Reading side-chain swaps in a nanobody against a bacterial PIN-family toxin

The target is a putative PIN-family toxin component of a bacterial toxin-antitoxin system: MKKKLKKQGNSKIVKVVIDTNVLVSGLLTPNGNSAKIISLLLNEKIKILYDNRILEEYKEVLSRDRFGFNYEYIDALIEFIKQDGIFILAEPIADRIKDENDKKFLEVARSGDAKYLITGNKAHFPEEKIIVNPTGFLESL

The starting binder is a nanobody (VHH) of 114 residues: QVQLQESGGGLVQAGGSLRLSCAASGSTSGILLLGWYRQAPGKQREFVAISFDPFINTAGSVKGRFTISRDNAKNTVYLQMNSLEPEDTAVYYCNVFVGGTNYWGQGTQVTVSA

This is the structural model for those sequences.
């Protein structure tokens, strides 16, 4: 009964959805704002919400040869997210957005009551208070 | 530009212990990803352990026997290797990924005798 309550419901930890471009930027630019967000995630200061569509996009994009990441680093990050994040059964949204491939992030954010959806490209999403770029997210803390 | 130098390898009897060190120099600020890999003769290089400070992950074949740690003040990452087996014989490499580039050390030989 009580084994997960500190991670659910009454947690002080901010729940977020993270757009793939933030993970890419954070791994490529070690002192940037996206890297700080990855550090917060790995230090369990924020909780990431996800579903299988999001995980598959993370795997596909982070594995692209042009980035040069060792696949063990990508596998370890994905395993961390699966173990420590919150899986969401997302409801479809009716909203029309500019890039339909980005709908999954908004669907998970709404269905999981994320406080923020963190993205490097706010223009791809509706204007909503929960949609923030990495700088805006860090300033909200 | 990051330079990596491994040390601490050698010959040890099965059941013994070794501690490998990897000293990083150059443009090391903000490094999130540090790893240990190994390559036995005639085999492909394989993952041993990584550190996403403070997160760590280790390969299943060495879980419970090997521990990665880091000392950020010294820009050094360690691999503590306990309960060594002959199958652990390999050249051990340190790896860092920074700014789109993988940096590798020269390797240090670990030989575990039966």
């Amino acid at each position: 009964m009580k084994k997960k309550l500190k991670k659910q419901g009454n947690s002080k930890i901010v729940k977020v959805v993270i757009d793939t471009n933030v993970l890419v930027s954070g791994l490529l630019t070690p002192n940037g704002n996206s890297a700080k967000i990855i550090s917060l995630l790995l230090n369990e200061k924020i909780k990431i919400l996800y579903d299988n569509r999001i995980l598959e996009e993370y795997k596909e994009v982070l594995s692209r040869d042009r980035f040069g990441f060792n696949y063990e680093y990508i596998d370890a990050l994905i395993e961390f997210i699966k173990q420590d994040g919150i899986f969401i059964l997302a409801e479809p949204i009716a909203d029309r957005i500019k890039d339909e491939n980005d709908k999954k992030f908004l669907e998970v954010a709404r269905s999981g009551d994320a406080k923020y959806l963190i993205t490097g490209n706010k223009a791809h999403f509706p204007e909503e208070k929960i949609i923030v770029n990495p700088t805006g997210f860090l300033e909200s803390l | 530009q990051v330079q990596l130098q491994e040390s601490g390898g050698g010959l040890v009897q099965a059941g013994g212990s070794l501690r490998l060190s990897c000293a990083a120099s150059g443009s090391t600020s903000g490094i999130l990803l540090l790893g240990w890999y190994r390559q036995a003769p005639g085999k492909q290089r394989e993952f041993v352990a990584i550190s996403f400070d403070p997160f760590i992950n280790t390969a299943g074949s060495v879980k419970g026997r090997f521990t990665i740690s880091r000392d950020n003040a010294k820009n050094t990452v360690y691999l503590q290797m306990n309960s060594l087996e002959p199958e652990d014989t390999a050249v051990y490499y340190c790896n860092v990924f920074v700014g789109g580039t993988n940096y590798w050390g020269q390797g240090t030989q670990v030989t575990v005798s039966a």

The site on the target is largely helical. Its helices supply the nonpolar L27, L28, I38, L42, F67, A76, L77 and F80, the aromatic Y73, the polar N43 and Q83, and the acidic E72, D75 and E79. Loops add P30, N31, G68, F69 and N70. Residues are numbered sequentially along each chain, not by an antibody scheme. All structures and binding effects here are model predictions, and experiments might show something different.

Each variant is compared with the working design, meaning the best so far. At first this is the starting nanobody, which the model cannot place on the target with any certainty.

1. S29Y/N102T puts a large aromatic into CDR1 and shortens a polar side chain in CDR3. Neither original residue has known contacts, since the starting placement is uncertain. The variant is a poorer predicted binder and is set aside. It has no dependable placement either, so contacts offer no explanation.

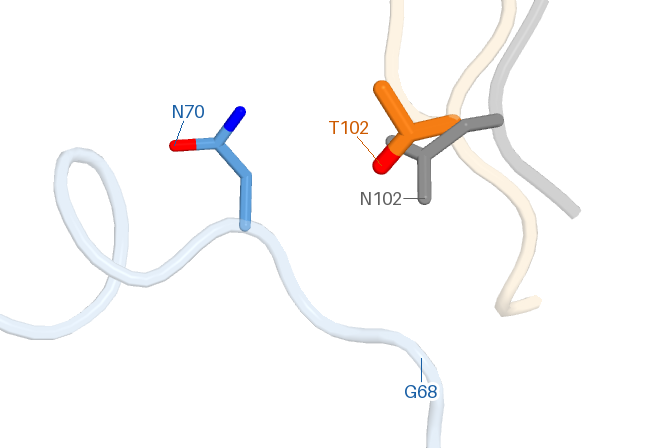
N102T near target G68 and N70, with the old side chain in gray, the new one in orange and target residues in blue. The close-ups each come from a single predicted structure, whose polar contacts are dashed; a bond that most other predictions lack is treated as absent in the text.

2. S29T/N57A/G99L adds a methyl group in CDR1, removes an amide in CDR2 and replaces a flexible CDR3 glycine with leucine. Again, the old residues have no assignable partners. Predicted affinity decreases, and the starting design stays. The binding mode remains unresolved, and the three effects cannot be separated.

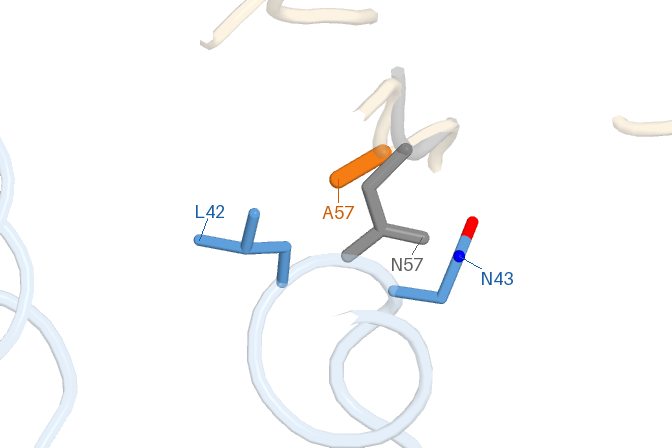
N57A near target L42 and N43, with the old binder laid onto the new pose.

3. G35F/N95F/F97I introduces phenylalanines in CDR1 and CDR3 and trades an existing CDR3 ring for a branched chain, all at positions with unknown contacts. By the model, this variant is less likely to bind, and it is dropped. The added nonpolar bulk does not produce a well-defined complex.

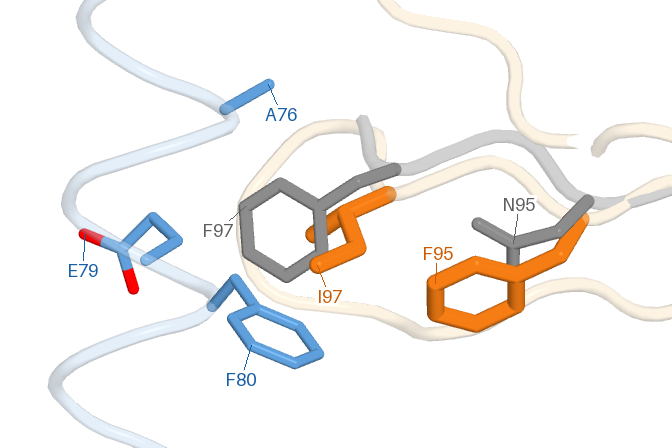
F97I and N95F near target A76, E79 and F80, with the old binder laid onto the new pose.

4. F52V shrinks a CDR2 aromatic that has no established partner so far. The swap is computed to be unfavorable and is not kept. Here the effect belongs to one residue, but without a trustworthy structure its cause is unknown.

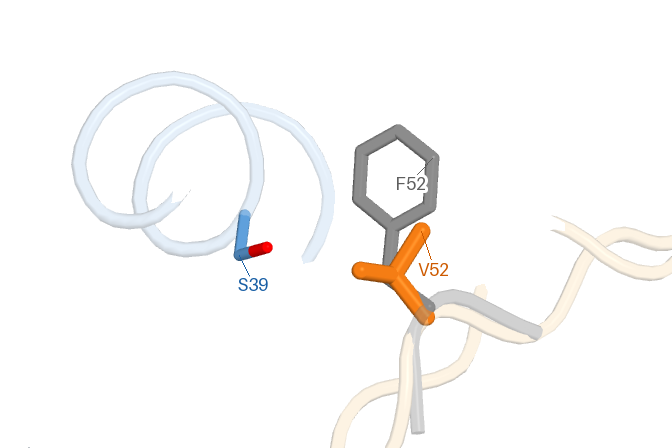
F52V near target S39, with the old binder laid onto the new pose.

5. L34M/F55Y gives CDR1 a more flexible nonpolar chain and adds a hydroxyl to a CDR2 ring. Neither old residue can be assigned a contact. Predicted affinity increases greatly, and this becomes the working design. The nanobody now has a credible placement, with Y55 lying against target A76 and F80 and M34 just brushing target Y73. Tyrosine plausibly suits a nonpolar patch with polar neighbors, though the gain cannot be credited to either swap alone.

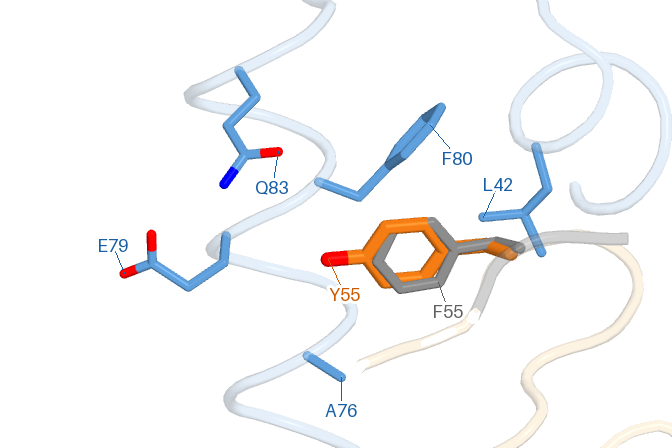
F55Y with target L42, A76, E79, F80 and Q83.

6. L33F enlarges a CDR1 leucine that rests against target Y73. The swap is expected to reduce affinity, so leucine stays. F33 keeps the Y73 contact and also reaches target L27, but binder F52 loses its own contact with L27. The two rings may compete for the same space, so a new contact need not be a net gain.

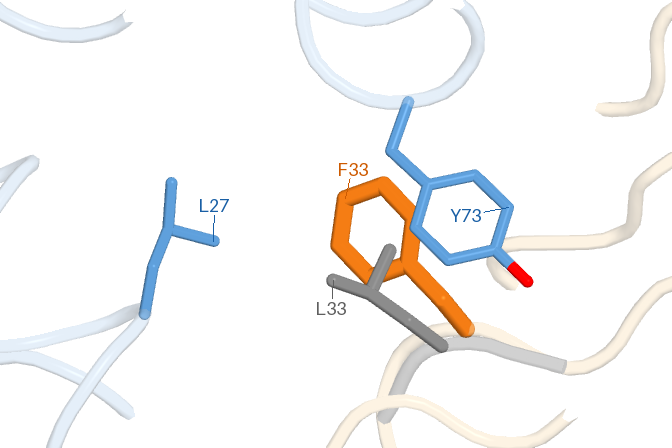
L33F with target L27 and Y73.

7. G35F, now on its own, places a ring where a CDR1 glycine lightly touches target Y73. The variant is a much poorer predicted binder and is discarded. The model can no longer settle on a placement. Glycine probably lets the binder's backbone come close to Y73, leaving little room for a large side chain.

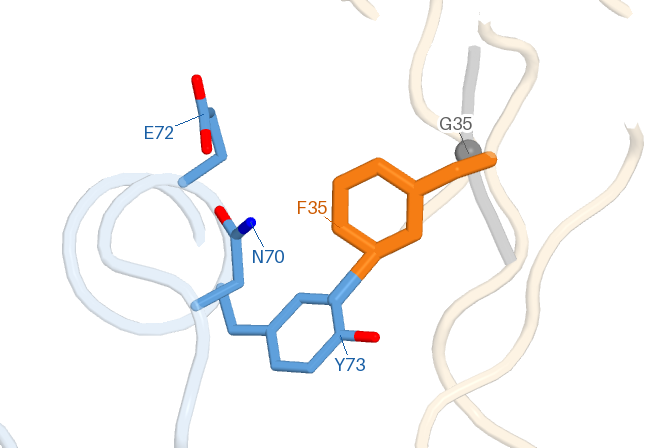
G35F with target N70, E72 and Y73.

8. L32I moves the branch point of a CDR1 side chain that grazes target L27 and I38. Predicted affinity decreases sharply, and the working design is unchanged. The binding mode becomes uncertain as well. Such light contacts do not explain so large an effect, though branching next to the backbone may alter the shape of the loop.

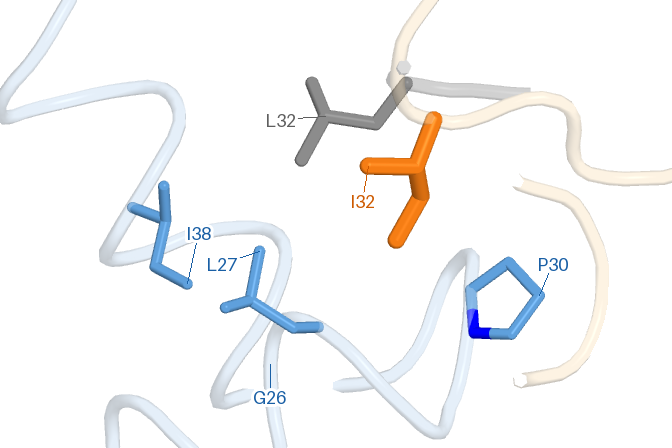
L32I with target G26, L27, P30 and I38.

9. V98H replaces a CDR3 valine that only just reaches target P30. The model finds this variant far more likely to bind, and H98 joins the working design. The histidine sits firmly against P30, and framework residue Y37 of the binder gains contact with target Y73. Flat rings often fit well against proline, which probably accounts for part of the gain.

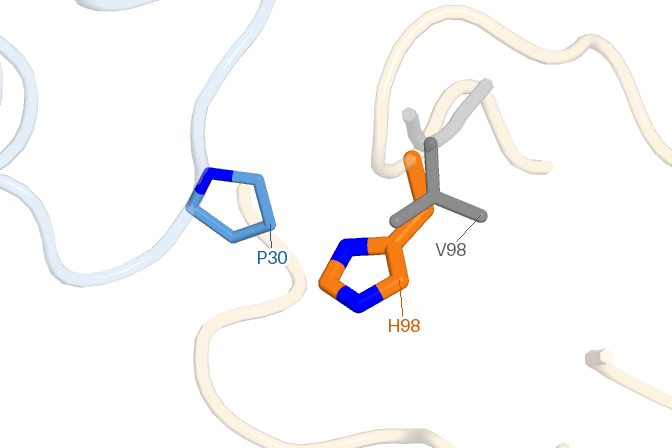
V98H with target P30.

10. F97N substitutes a small amide for a CDR3 ring in contact with target L28, G68, F69 and Y73. This is computed to be unfavorable, and F97 stays for now. N97 hydrogen-bonds to the backbone of target G68 and still meets Y73, but gives up L28 and F69. Elsewhere, binder I50 gains target A76 while binder Y37 loses Y73. In this setting, the hydrogen bond apparently does not repay the lost nonpolar contact.

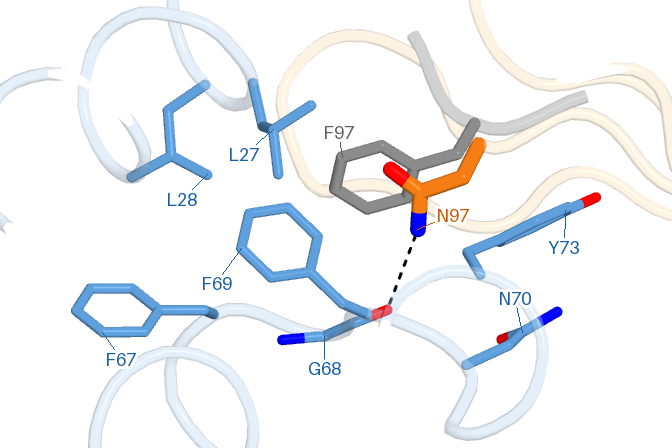
F97N with target L27, L28, F67, G68, F69, N70 and Y73.

11. G30I/L32I/L33F rebuilds part of CDR1. Beforehand, binder G30 skims target P30 and N31, L32 skims target L27, I38 and L42, and L33 rests on target Y73. The combination is expected to reduce affinity greatly and is not kept. I30 now grazes target S39, I32 contacts L42, and F33 meets L27 and Y73. Binder F52 shifts from L27 to target F80, and binder N95 gains a backbone hydrogen bond with Y73. However, binder S29 loses its backbone hydrogen bond with N31, and binder Y37 leaves Y73. The loop seems to be displaced, and two of these swaps have already lowered predicted affinity individually.

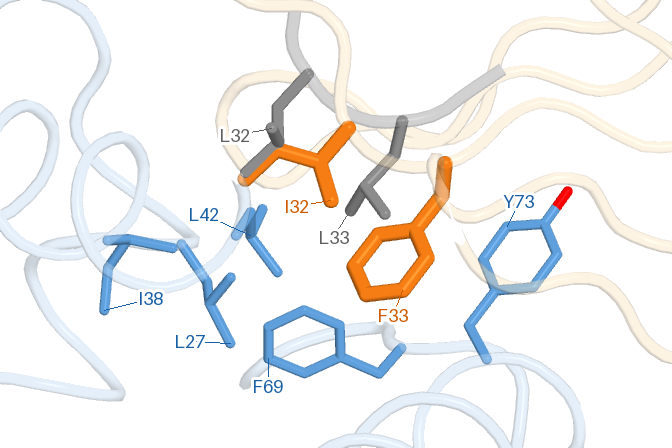
L33F and L32I with target L27, I38, L42, F69 and Y73.

12. D53L removes the charge from a CDR2 residue in marginal contact with target L42 and N43. The result is a far poorer predicted binder, so aspartate remains. L53 makes only a faint contact with L42, and neighboring binder F52 loses target L27. The aspartate may help shape CDR2 or favor exposure to water, since its direct contacts hardly account for the drop.

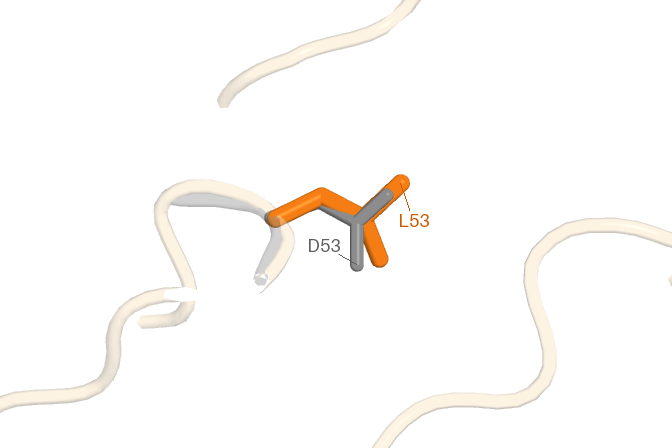
D53L, with no target residue close enough to be drawn.

13. S29G/F97I/G100F changes CDR1 and CDR3 together. Binder S29 hydrogen-bonds to target N31 through both backbone and side chain, F97 contacts target L28, G68, F69 and Y73, and G100 lies lightly against target L28 and F67. Predicted affinity decreases steeply, and the variant is set aside. No reliable placement survives. Losing the serine hydroxyl, reshaping position 97 and crowding position 100 could each contribute.

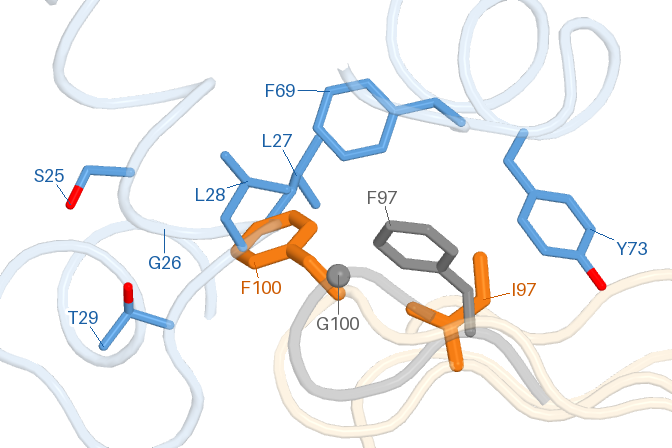
F97I and G100F near target L27, L28, F69 and Y73, with the variant laid onto the earlier design's pose.

14. F52L/N57K/F97N trims a CDR2 ring, adds a positive charge in the same loop and revisits the CDR3 amide. Beforehand, F52 contacts target L27, L42, Y73, A76 and L77, N57 contacts target A76, and F97 contacts target L28, G68, F69 and Y73. This variant is a better predicted binder, and all three swaps enter the working design. L52 retains L42, A76 and L77, while K57 keeps A76 and forms a salt bridge with target E79. N97 hydrogen-bonds to the G68 backbone and contacts both F69 and Y73. Binder G35 gains a backbone hydrogen bond with Y73, Y55 hydrogen-bonds to target Q83, and I50 reaches target E72, although Y37 loses Y73. Because F97N alone is computed to be unfavorable, the gain probably depends on one or both CDR2 swaps, perhaps through the salt bridge or a closer overall fit.

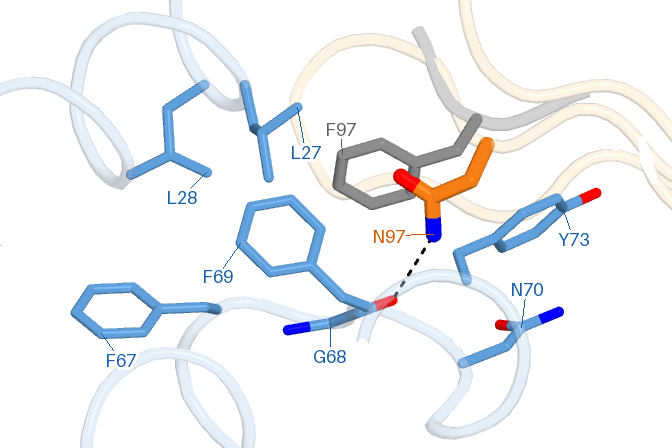
F97N with target L27, L28, F67, G68, F69, N70 and Y73.

15. L32I/H98D/N102D combines the CDR1 isoleucine with two acidic residues in CDR3. Binder L32 rests against target L42, H98 lies on target P30, and N102 hydrogen-bonds to target N70 and the G68 backbone. By the model, the variant is much less likely to bind, and it is dropped. Its placement is uncertain. Aspartate lacks histidine's ring and cannot donate hydrogen bonds as asparagine does, but L32I, already costly in the predictions, could explain much of the loss.

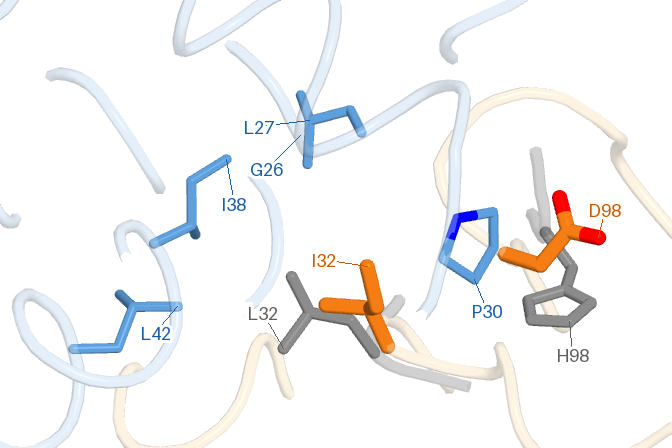
L32I and H98D near target L27, P30, I38 and L42, with the variant laid onto the earlier design's pose.

16. L52V/N102Y shortens the CDR2 leucine that contacts target L42, A76 and L77, and replaces the CDR3 amide bonded to target G68 and N70. The pair is computed to be strongly unfavorable, leaving the working design as it is. The model again finds no dependable binding mode. Valine may be too short for the nonpolar patch, and tyrosine may be too large to reproduce the hydrogen bonds, but neither effect is isolated.

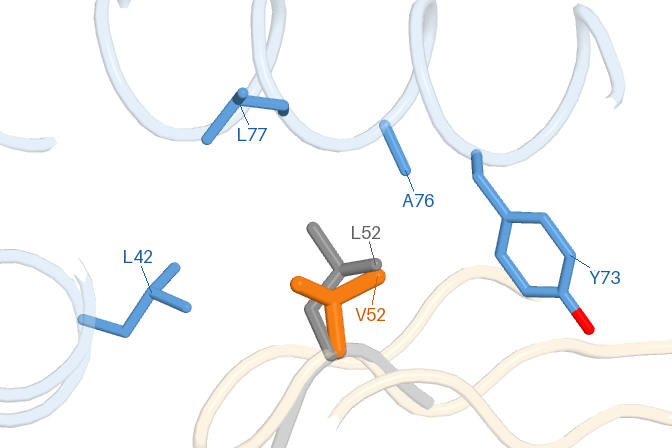
L52V near target L42, Y73, A76 and L77, with the variant laid onto the earlier design's pose.

The best design overall is variant 14, which carries L34M/F52L/F55Y/N57K/F97N/V98H. It is a far better predicted binder than the start, and the model is confident of its interface.

Its sequence is: QVQLQESGGGLVQAGGSLRLSCAASGSTSGILLMGWYRQAPGKQREFVAISLDPYIKTAGSVKGRFTISRDNAKNTVYLQMNSLEPEDTAVYYCNVNHGGTNYWGQGTQVTVSA

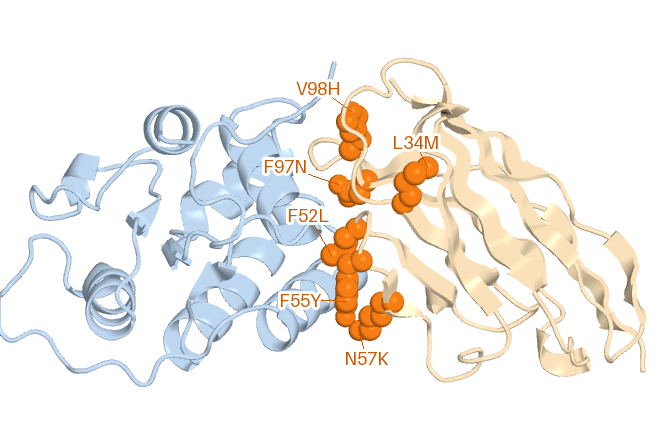
The whole final complex, with the target in pale blue, the binder in pale orange and the side chains that differ from the start as orange spheres.

The predictions favor a binder that surrounds target Y73 closely. Binder L33, I50, N95 and N97 lie against it, while N95 and the backbone of G35 supply hydrogen bonds. Leucine is preferred to phenylalanine at position 33, and glycine to phenylalanine at 35. Next to this, the binder's framework contributes F47 against target E72 and Y37 hydrogen-bonded to target N70 and E72.

On the target's helices, the modelled interface pairs nonpolar contact with polar partners at the rim. Binder L32, L52 and P54 cover target L42, with L52 extending to A76 and L77. Binder Y55 offers a ring to target F80 and a hydroxyl to Q83, and K57 offers a positive charge to target E79. The residues at 52, 55 and 57 all arrive alongside other swaps, so their individual worth is uncertain.

At the target's loops, the predictions favor a histidine ring at binder position 98 against P30, along with small hydrogen-bonding side chains: S29 for target N31, and N97 and N102 for the G68 backbone, with N102 also reaching N70. N97 is favored only in company with L52 and K57.

The single swaps to avoid, by the model, are L32I, L33F, G35F and D53L. Valine at 52 and every replacement tried at 29 or 102 also appear only in poorer predicted binders, though mostly in combinations. Added nonpolar bulk is no general route to higher predicted affinity here, and even lightly touching residues such as L32 and D53 are best left in place.